# Side-chain changes in a minibinder for a NitT/TauT ATP-binding protein

The target is a NitT/TauT family transport system ATP-binding protein from Eubacteriales.

Target sequence: MDIVIDNLSKSFQRQKVLDGFSHVFKEGSTTCIMGKSGSGKTTLLSILMGLSQPDSGKVTGLSEAKVSAVFQENRLCENLTAVLNVQMIAGERHEKDEIIACFQRIGIDVNDKKIVKEYSGGMKRRVAIVRALMAEFDVLIMDEPLKGLDEETKSDVVSLIKEYTKGKTVIMATHDGDEPGLFQAEVLTLSGKSEGIAPHPGSEIEKDRTNLGQR

Starting minibinder sequence: FAKQFKKLLREMKKVAKQLQKEKGEDMDAIIEFLDKFIAANLDDPDPLEIIAEMMEVFVANKVGKNKKYAKKFKKIIKKMKKVVKKFRKALQ

Backbone model:
């Protein structure tokens, strides 16, 4: 089912983060939401994940979908091993050996029984990604999932994500212009805050509701 | 608040063992998860909130086809969330 965003707005302390935003995420598509820090990417994803409510507008198509998420924070049980963080939530389709193989594929050695607290930030990020991929889902939502990964690791993680999301709807936020190509993703660019941004002459980009700041 | 939350973890474990015995579902991973937190020092609401959230995902992914047991788990998770909320308020 398509995910439809209709005229969505959200403000924090008089600052509009989303201002009448509309978009359709086609079922089975992969979309990279692009934009700089503060452009509303995390706010939009938080609303789609059900973690926050918009001030106005609506989202349809998610009410009966199974949603899996990679949040801005890793949200791991850090006193447990990587395997247990994944295994306790994995669907019956994903056995322990598959989970271990996924970790090895993306450069995490799980044989030493280390707890996640001892992992680097990049290792924790990869655990959160594997956990999200092993849940049952129709829709996967990820907030800058590849941030902080080196190029070799990023390539392995991209390959894993693409394998586990065949036929699924994927929505991810990134500020790295190279990432949409890695996923053959559609691009949705958020233009940022509502003030001080003006459309360029002859541009095909989405225009701000107000023409400010160019004088 | 640790004692209250550990009591709920033990209730969760009991329900998981019942589901495994009655329906043959493999609950070894959730039982290991619960045992580790029953033995742990639970003096921070942040890890407790993550535990409750992961339990919701567990129910949706591993229990959802069994409505009787899903209802039992959801009832315990609701109590866990209340304990976390009270714990956070007490630290303010």
């Amino acid at each position: 089912m398509d995910i439809v965003i209709d005229n969505l707005s959200k403000s924090f302390q008089r600052q509009k983060v989303l201002d009448g935003f509309s978009h359709v995420f086609k079922e089975g598509s992969t979309t990279c939401i692009m934009g700089k820090s503060g452009s509303g990417k995390t706010t939009l994803l938080s609303i789609l994940m059900g973690l926050s409510q918009p001030d106005s507008g609506k989202v349809t198509g998610l009410s009966e979908a199974k949603v899996s998420a990679v949040f801005q924070e890793n949200r791991l049980c850090e006193n447990l091993t990587a395997v247990l963080n994944v295994q306790m939530i994995a669907g019956e389709r994903h056995e322990k050996d598959e989970i271990i193989a996924c970790f090895q594929r993306i450069g995490i050695d799980v044989n030493d029984k280390k707890i996640v607290k001892e992992y680097s930030g990049g290792m924790k990020r990869r655990v959160a990604i594997v956990r999200a991929l092993m849940a049952e889902f129709d829709v996967l939502i990820m907030d800058e999932p590849l941030k902080g990964l080196d190029e070799e690791t990023k390539s392995d993680v991209v390959s894993l994500i693409k394998e586990y999301t065949k036929g699924k709807t994927v929505i991810m936020a990134t500020h790295d212009g190279d990432e949409p190509g890695l996923f053959q993703a559609e691009v949705l660019t958020l233009s940022g805050k509502s003030e001080g941004i003006a459309p360029h002459p002859g541009s095909e980009i989405e225009k701000d509701r107000t023409n400010l700041g160019q004088r | 608040f640790a004692k209250q939350f550990k009591k709920l973890l033990r209730e969760m474990k009991k329900v998981a063992k019942q589901l495994q015995k009655e329906k043959g579902e493999d609950m070894d991973a959730i039982i290991e998860f619960l045992d580790k937190f029953i033995a742990a020092n639970l003096d921070d609401p942040d890890p407790l909130e993550i535990i409750a959230e992961m339990m919701e995902v567990f129910v949706a992914n591993k229990v959802g086809k069994n409505k009787k047991y899903a209802k039992k788990f959801k009832k315990i998770i609701k109590k866990m969330k209340k304990v976390v909320k009270k714990f956070r308020k007490a630290l303010q």

All structures and changes in binding described here are computed predictions, not measurements.

## The target surface around Met88, Cys77 and Leu80

The first variant, F58Y in binder helix 3, gives a large predicted loss. In the starting design, Phe58 rests against target Met88; with tyrosine, the binder has no reliable placement on the target. The added hydroxyl may be hard to accommodate beside a nonpolar methionine, but there are no dependable contacts to confirm this. The starting design remains the running best.

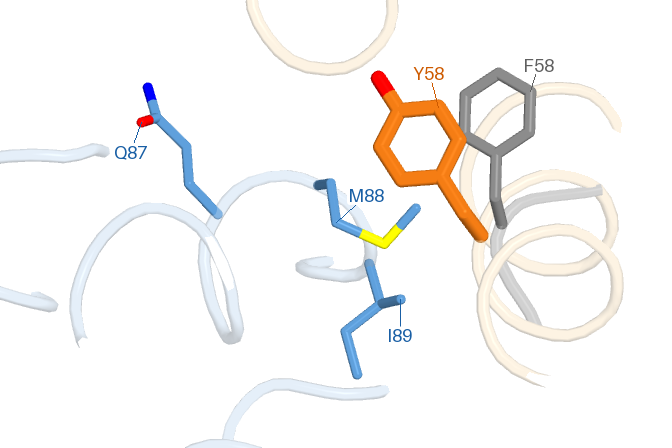
F58Y laid onto the earlier pose, with the old side chain gray, the new one orange and target Gln87, Met88 and Ile89 blue. In every panel, a dashed line is a polar contact in that particular model; the text goes by what most predictions agree on, which may be fewer bonds.

With F58M, the binder is also predicted to bind far worse. Methionine keeps the position nonpolar, yet the complex again cannot be modelled with confidence. Hydrophobicity alone therefore seems insufficient to replace the ring beside target Met88, and the substitution is dropped.

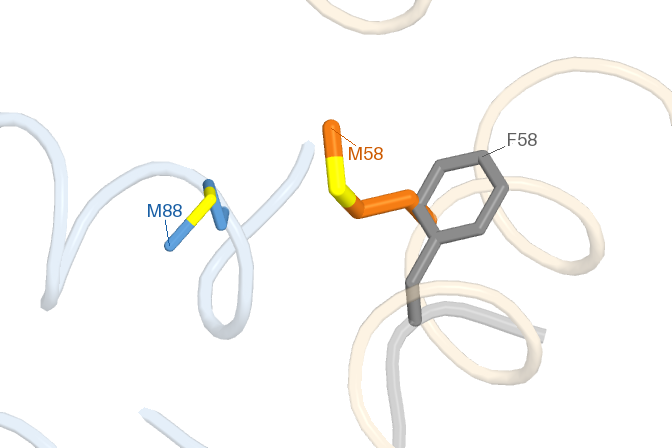
F58M beside target Met88.

F37I, in binder helix 2, is predicted to destabilize the complex greatly. Phe37 lies against target Cys77 and Leu80, whereas the isoleucine variant finds no convincing pose. Isoleucine branches close to the backbone, a shape that may suit this patch or the helix poorly. The running best is unchanged.

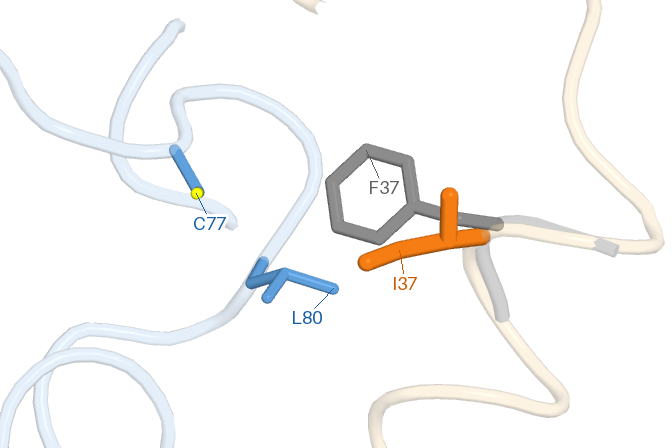
F37I laid onto the earlier pose, with target Cys77 and Leu80.

One residue away, K36A makes the modelled interface deteriorate sharply. Binder Lys36 leans on target Leu80, presumably through the hydrocarbon part of its side chain, and with alanine the binder's placement becomes uncertain. Reach may matter here, since even a charged residue can supply nonpolar packing if it is long enough. Alanine is not kept.

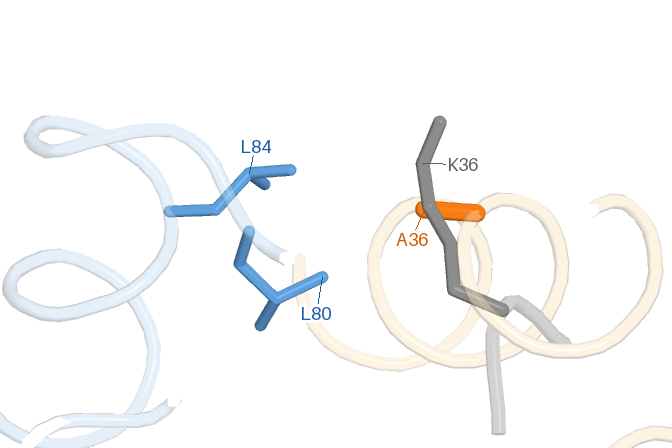
K36A with target Leu80 and Leu84.

The combination E25Q/F37D/F58M brings a large predicted loss and is set aside. Glutamine removes the negative charge of binder loop residue Glu25, which sits near the like-charged target Glu92, while aspartate puts a charge where Phe37 meets target Cys77 and Leu80. No trustworthy pose emerges. Because F58M is already very damaging alone, the effects of the other two substitutions cannot be read from this result.

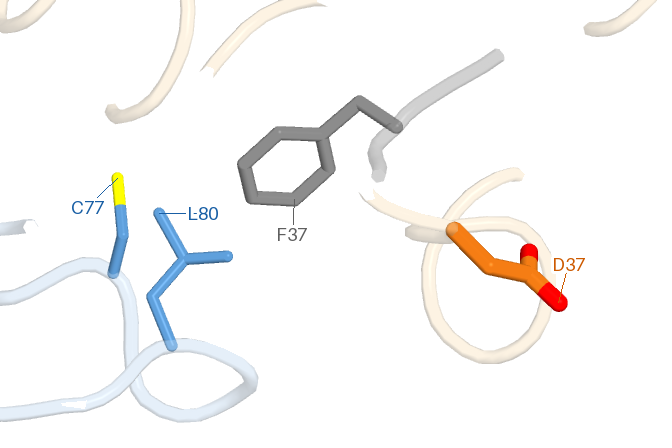
F37D laid onto the earlier pose, with target Cys77 and Leu80.

With A29V in helix 2, the modelled interface improves. Binder Ala29 touches only target Gln87, while valine also reaches Met88, suggesting that its extra methyl groups fill spare room. Elsewhere, binder Ile30 comes against target Met88, and binder Lys62 gains both packing and a salt bridge with target Glu92. This variant becomes the running best.

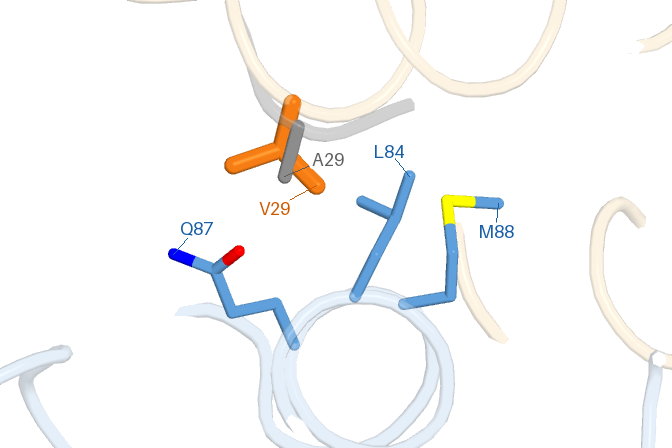
A29V with target Leu84, Gln87 and Met88.

On that background, F58G gives a predicted gain and is carried forward. Glycine only grazes target Met88, where the ring had packed, and binder Lys62 loses its packing against target Glu92 while keeping the salt bridge. These contacts do not explain the gain. Removing bulk may let the helices settle in a way that tyrosine and methionine do not allow, although those were tried before A29V.

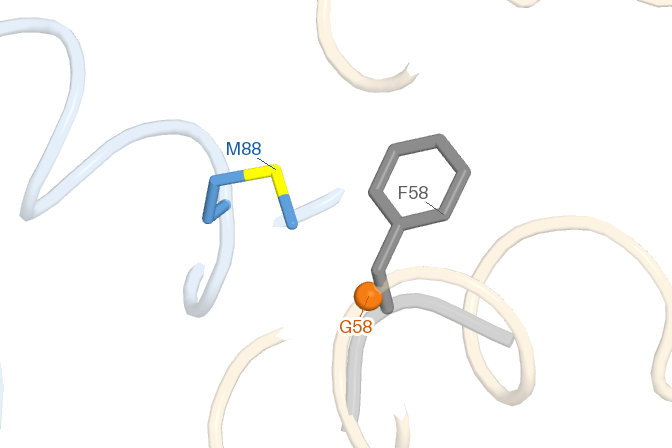
F58G beside target Met88.

V29I/E32N/I50W, spanning helices 2 and 3, is predicted to bind far worse. In the running best, binder Val29 meets target Gln87 and Met88, binder Glu32 meets target Leu84, and binder Ile50 meets target Arg75. The variant cannot be placed reliably. Crowding by tryptophan or isoleucine is plausible, as is asparagine's low helix propensity, but no cause is isolated and none of the three is kept.

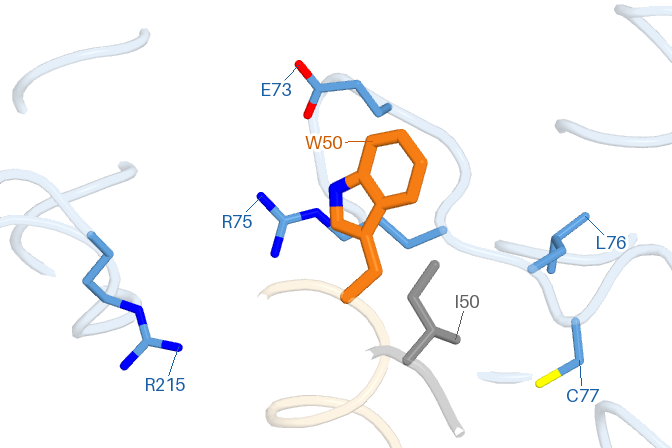
I50W with target Glu73, Arg75, Leu76, Cys77 and Arg215.

For I30W in helix 2, the result is a predicted loss. Tryptophan retains the isoleucine's contact with target Met88 and adds a hydrogen bond to its backbone, while the salt bridge to target Glu92 passes from binder Lys62 to Lys65. Fitting the large ring may cost more than the hydrogen bond returns. The binder keeps Ile30.

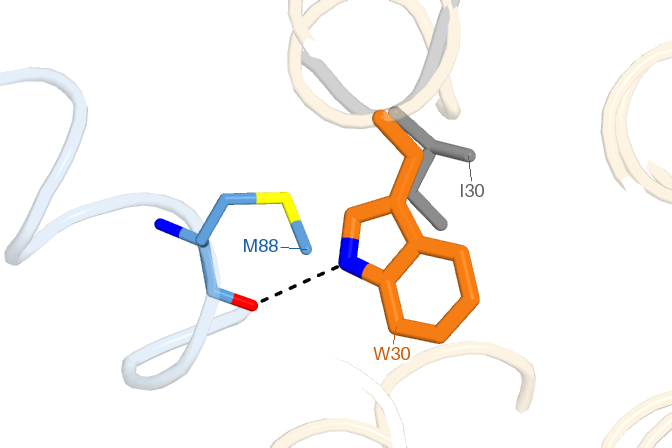
I30W beside target Met88.

## The target loop from Arg75 to Leu80

F33A/K36R/F37L, all in helix 2, is predicted to stabilize the complex and becomes the running best. Binder Phe33 had covered target Cys77, Leu80 and Met88, and Phe37 had covered Cys77 and Leu80; their smaller replacements touch only Leu80. Binder Arg36 keeps the lysine's contact with target Leu80, extends to Leu84 and hydrogen-bonds to the backbone of Asp112.

The surroundings adjust too. Binder Ala40, Ile50 and Met54 gain contacts with target Asn79, Cys77 and Leu80, respectively, while binder Val29 leaves target Met88 and Met54 leaves target Asn85 and Ile89. Smaller side chains may let the binder sit closer to this loop with arginine as an anchor, but the credit belongs to the three substitutions together.

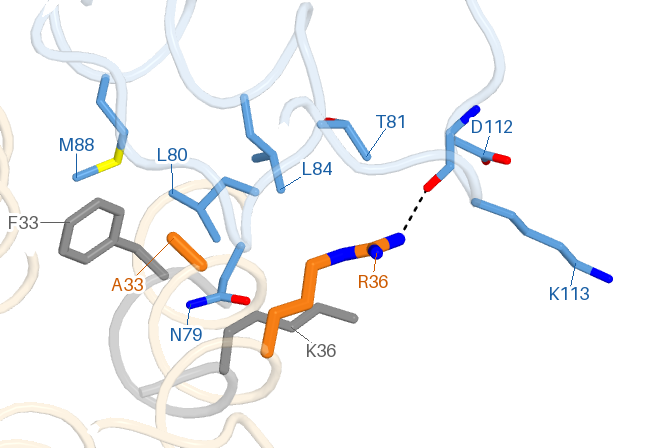
F33A and K36R among target residues including Leu80, Leu84, Met88 and Asp112.

P47Q, early in helix 3, is predicted to bind better. Proline makes no lasting contact with the target, whereas glutamine lies against target Glu78 and hydrogen-bonds to the backbone of Leu76 and Glu78. Loops often leave backbone groups available, and an amide that both donates and accepts hydrogen bonds is a plausible match for them. Gln47 joins the running best.

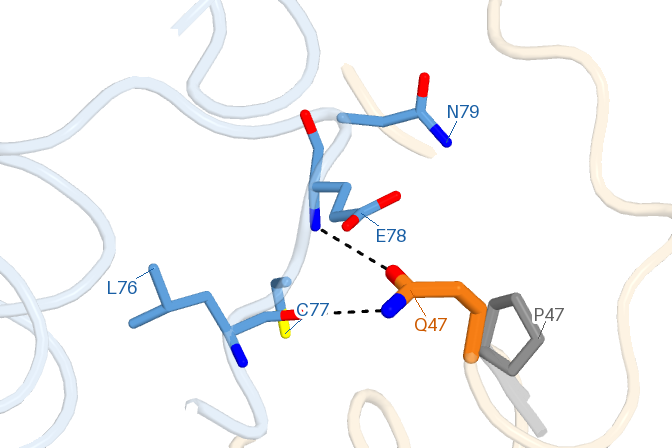
P47Q with target Leu76, Cys77, Glu78 and Asn79.

Further along helix 3, E53W leaves predicted binding about the same. The salt bridge from binder Glu53 to target Arg75 gives way to tryptophan packing against target Phe71 and Arg131. Binder Ile50, Ile51 and Met54 also pick up target Leu76, Cys77 and Ile89, respectively. The new packing appears to offset the lost charge pair, and Glu53 stays.

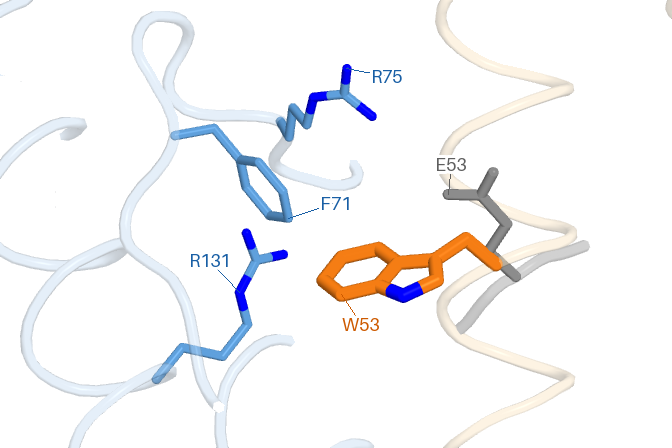
E53W with target Phe71, Arg75 and Arg131.

## The flanks near target Gly91 and Asn79

K62H, also in helix 3, makes no appreciable difference to the predicted stability of the complex. Lysine's salt bridge with target Glu92 disappears, and histidine merely brushes target Gln87 and Gly91. The bridge probably contributes little, as is common for charge pairs exposed to water. The running best retains Lys62.

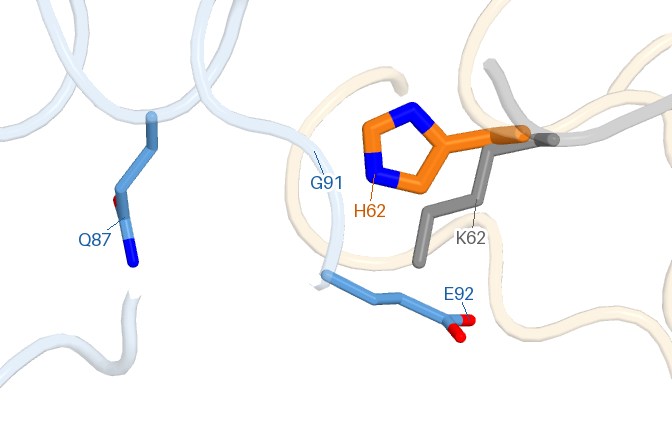
K62H with target Gln87, Gly91 and Glu92.

With A40L, in the binder loop after helix 2, the modelled interface deteriorates. Both alanine and leucine contact target Asn79, but binder Ala33 loses target Leu80, and binder Asn61 loses its packing against target Gly91. Meanwhile, binder Glu53 reaches target Asn211 and Leu212, and binder Met54 also meets Leu212. Such scattered changes suggest that the larger side chain shifts the whole binder, and Ala40 is kept.

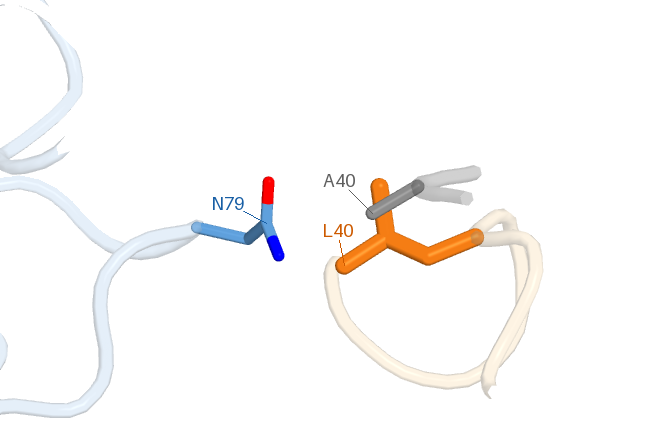
A40L beside target Asn79.

N61V in helix 3 is predicted to bind about as well as the running best. Asparagine hydrogen-bonds to the backbone of target Ile89 and rests against Gly91, while valine only skims both. That hydrogen bond seems dispensable, perhaps because it scarcely repays the cost of taking the amide out of water. Asn61 remains.

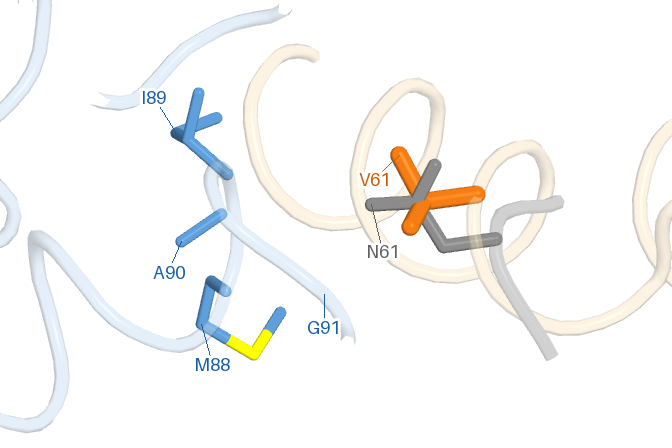
N61V with target Met88, Ile89, Ala90 and Gly91.

## Helix 3 beside target Cys77

Q47Y brings neither a clear predicted gain nor a loss. In place of glutamine's bonds to the backbone of target Leu76 and Glu78, tyrosine bonds to the backbone of Glu78 and Asn79 and to the Asn79 side chain, and packs against Cys77 and Asn79. Binder Ala33 gains target Leu84 and Met88, while binder Ile50 loses target Cys77. Either hydrogen-bonding side chain appears able to serve this loop, and Gln47 stays.

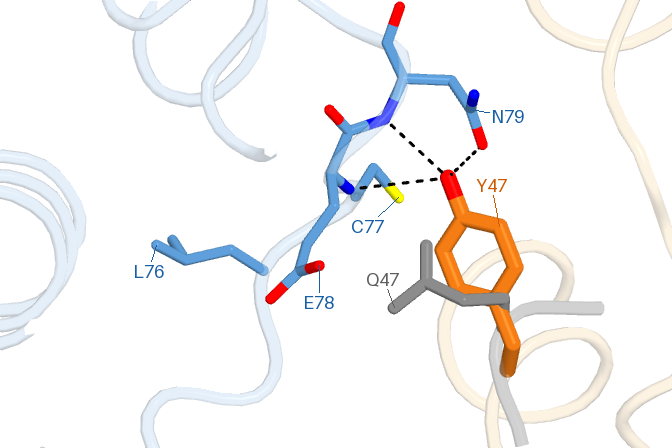
Q47Y with target Leu76, Cys77, Glu78 and Asn79.

After I50Q, predicted binding is essentially unchanged. Isoleucine contacts target Arg75 and Cys77, but glutamine keeps only Arg75. Binder Glu53 loses its salt bridge to that arginine, and binder Ala33 gains target Met88. Position 50 apparently tolerates a polar side chain of moderate size, though the substitution is not carried forward.

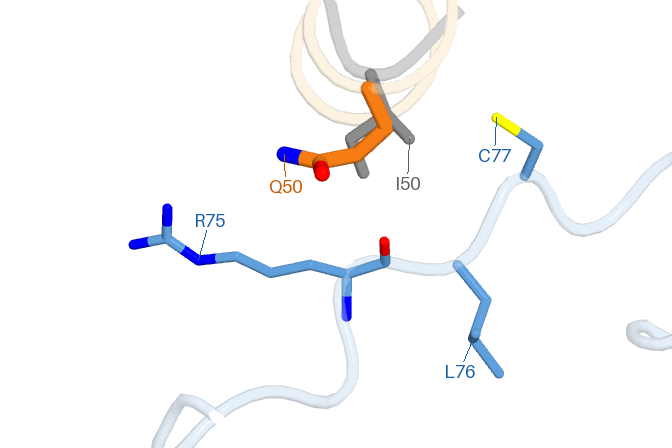
I50Q with target Arg75, Leu76 and Cys77.

## The interface as a whole

The best design overall carries A29V/F33A/K36R/F37L/P47Q/F58G. Its interface is modelled with confidence, and it is predicted to bind far better than the starting design.

Final sequence: FAKQFKKLLREMKKVAKQLQKEKGEDMDVIIEALDRLIAANLDDPDQLEIIAEMMEVGVANKVGKNKKYAKKFKKIIKKMKKVVKKFRKALQ

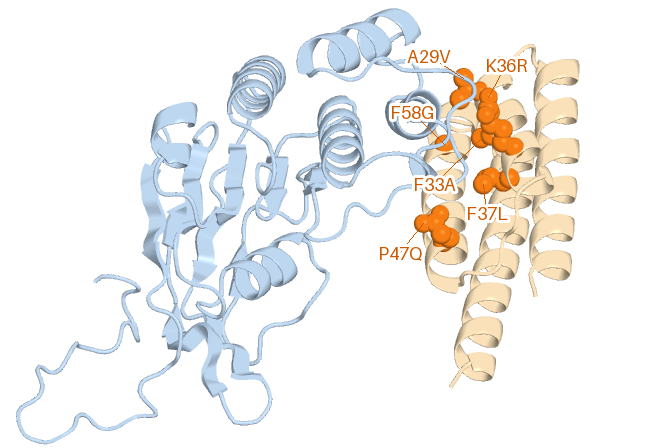
The final complex, with the target pale blue, the binder pale orange and side chains that differ from the start as orange spheres.

The predictions favor compact nonpolar packing over target Cys77, Leu80, Gln87 and Met88. Binder Val29, Ile30, Ala33 and Leu37 provide it from helix 2, and Ile50, Met54 and Met55 from helix 3, with Val57 against target Ile89. They also favor side chains that reach the target's backbone: glutamine or tyrosine at binder position 47, and arginine at 36, the latter supported only together with Ala33 and Leu37. Small residues are preferred at binder positions 40 and 58, while the polar contacts of binder Glu53, Asn61 and Lys62 can each be exchanged with little predicted effect.

The choices to avoid in the binder are tryptophan at 30, leucine at 40 and, at least on the starting background, alanine at 36, isoleucine at 37 and tyrosine or methionine at 58. On this surface, the predictions reward close fit more than added hydrophobic bulk.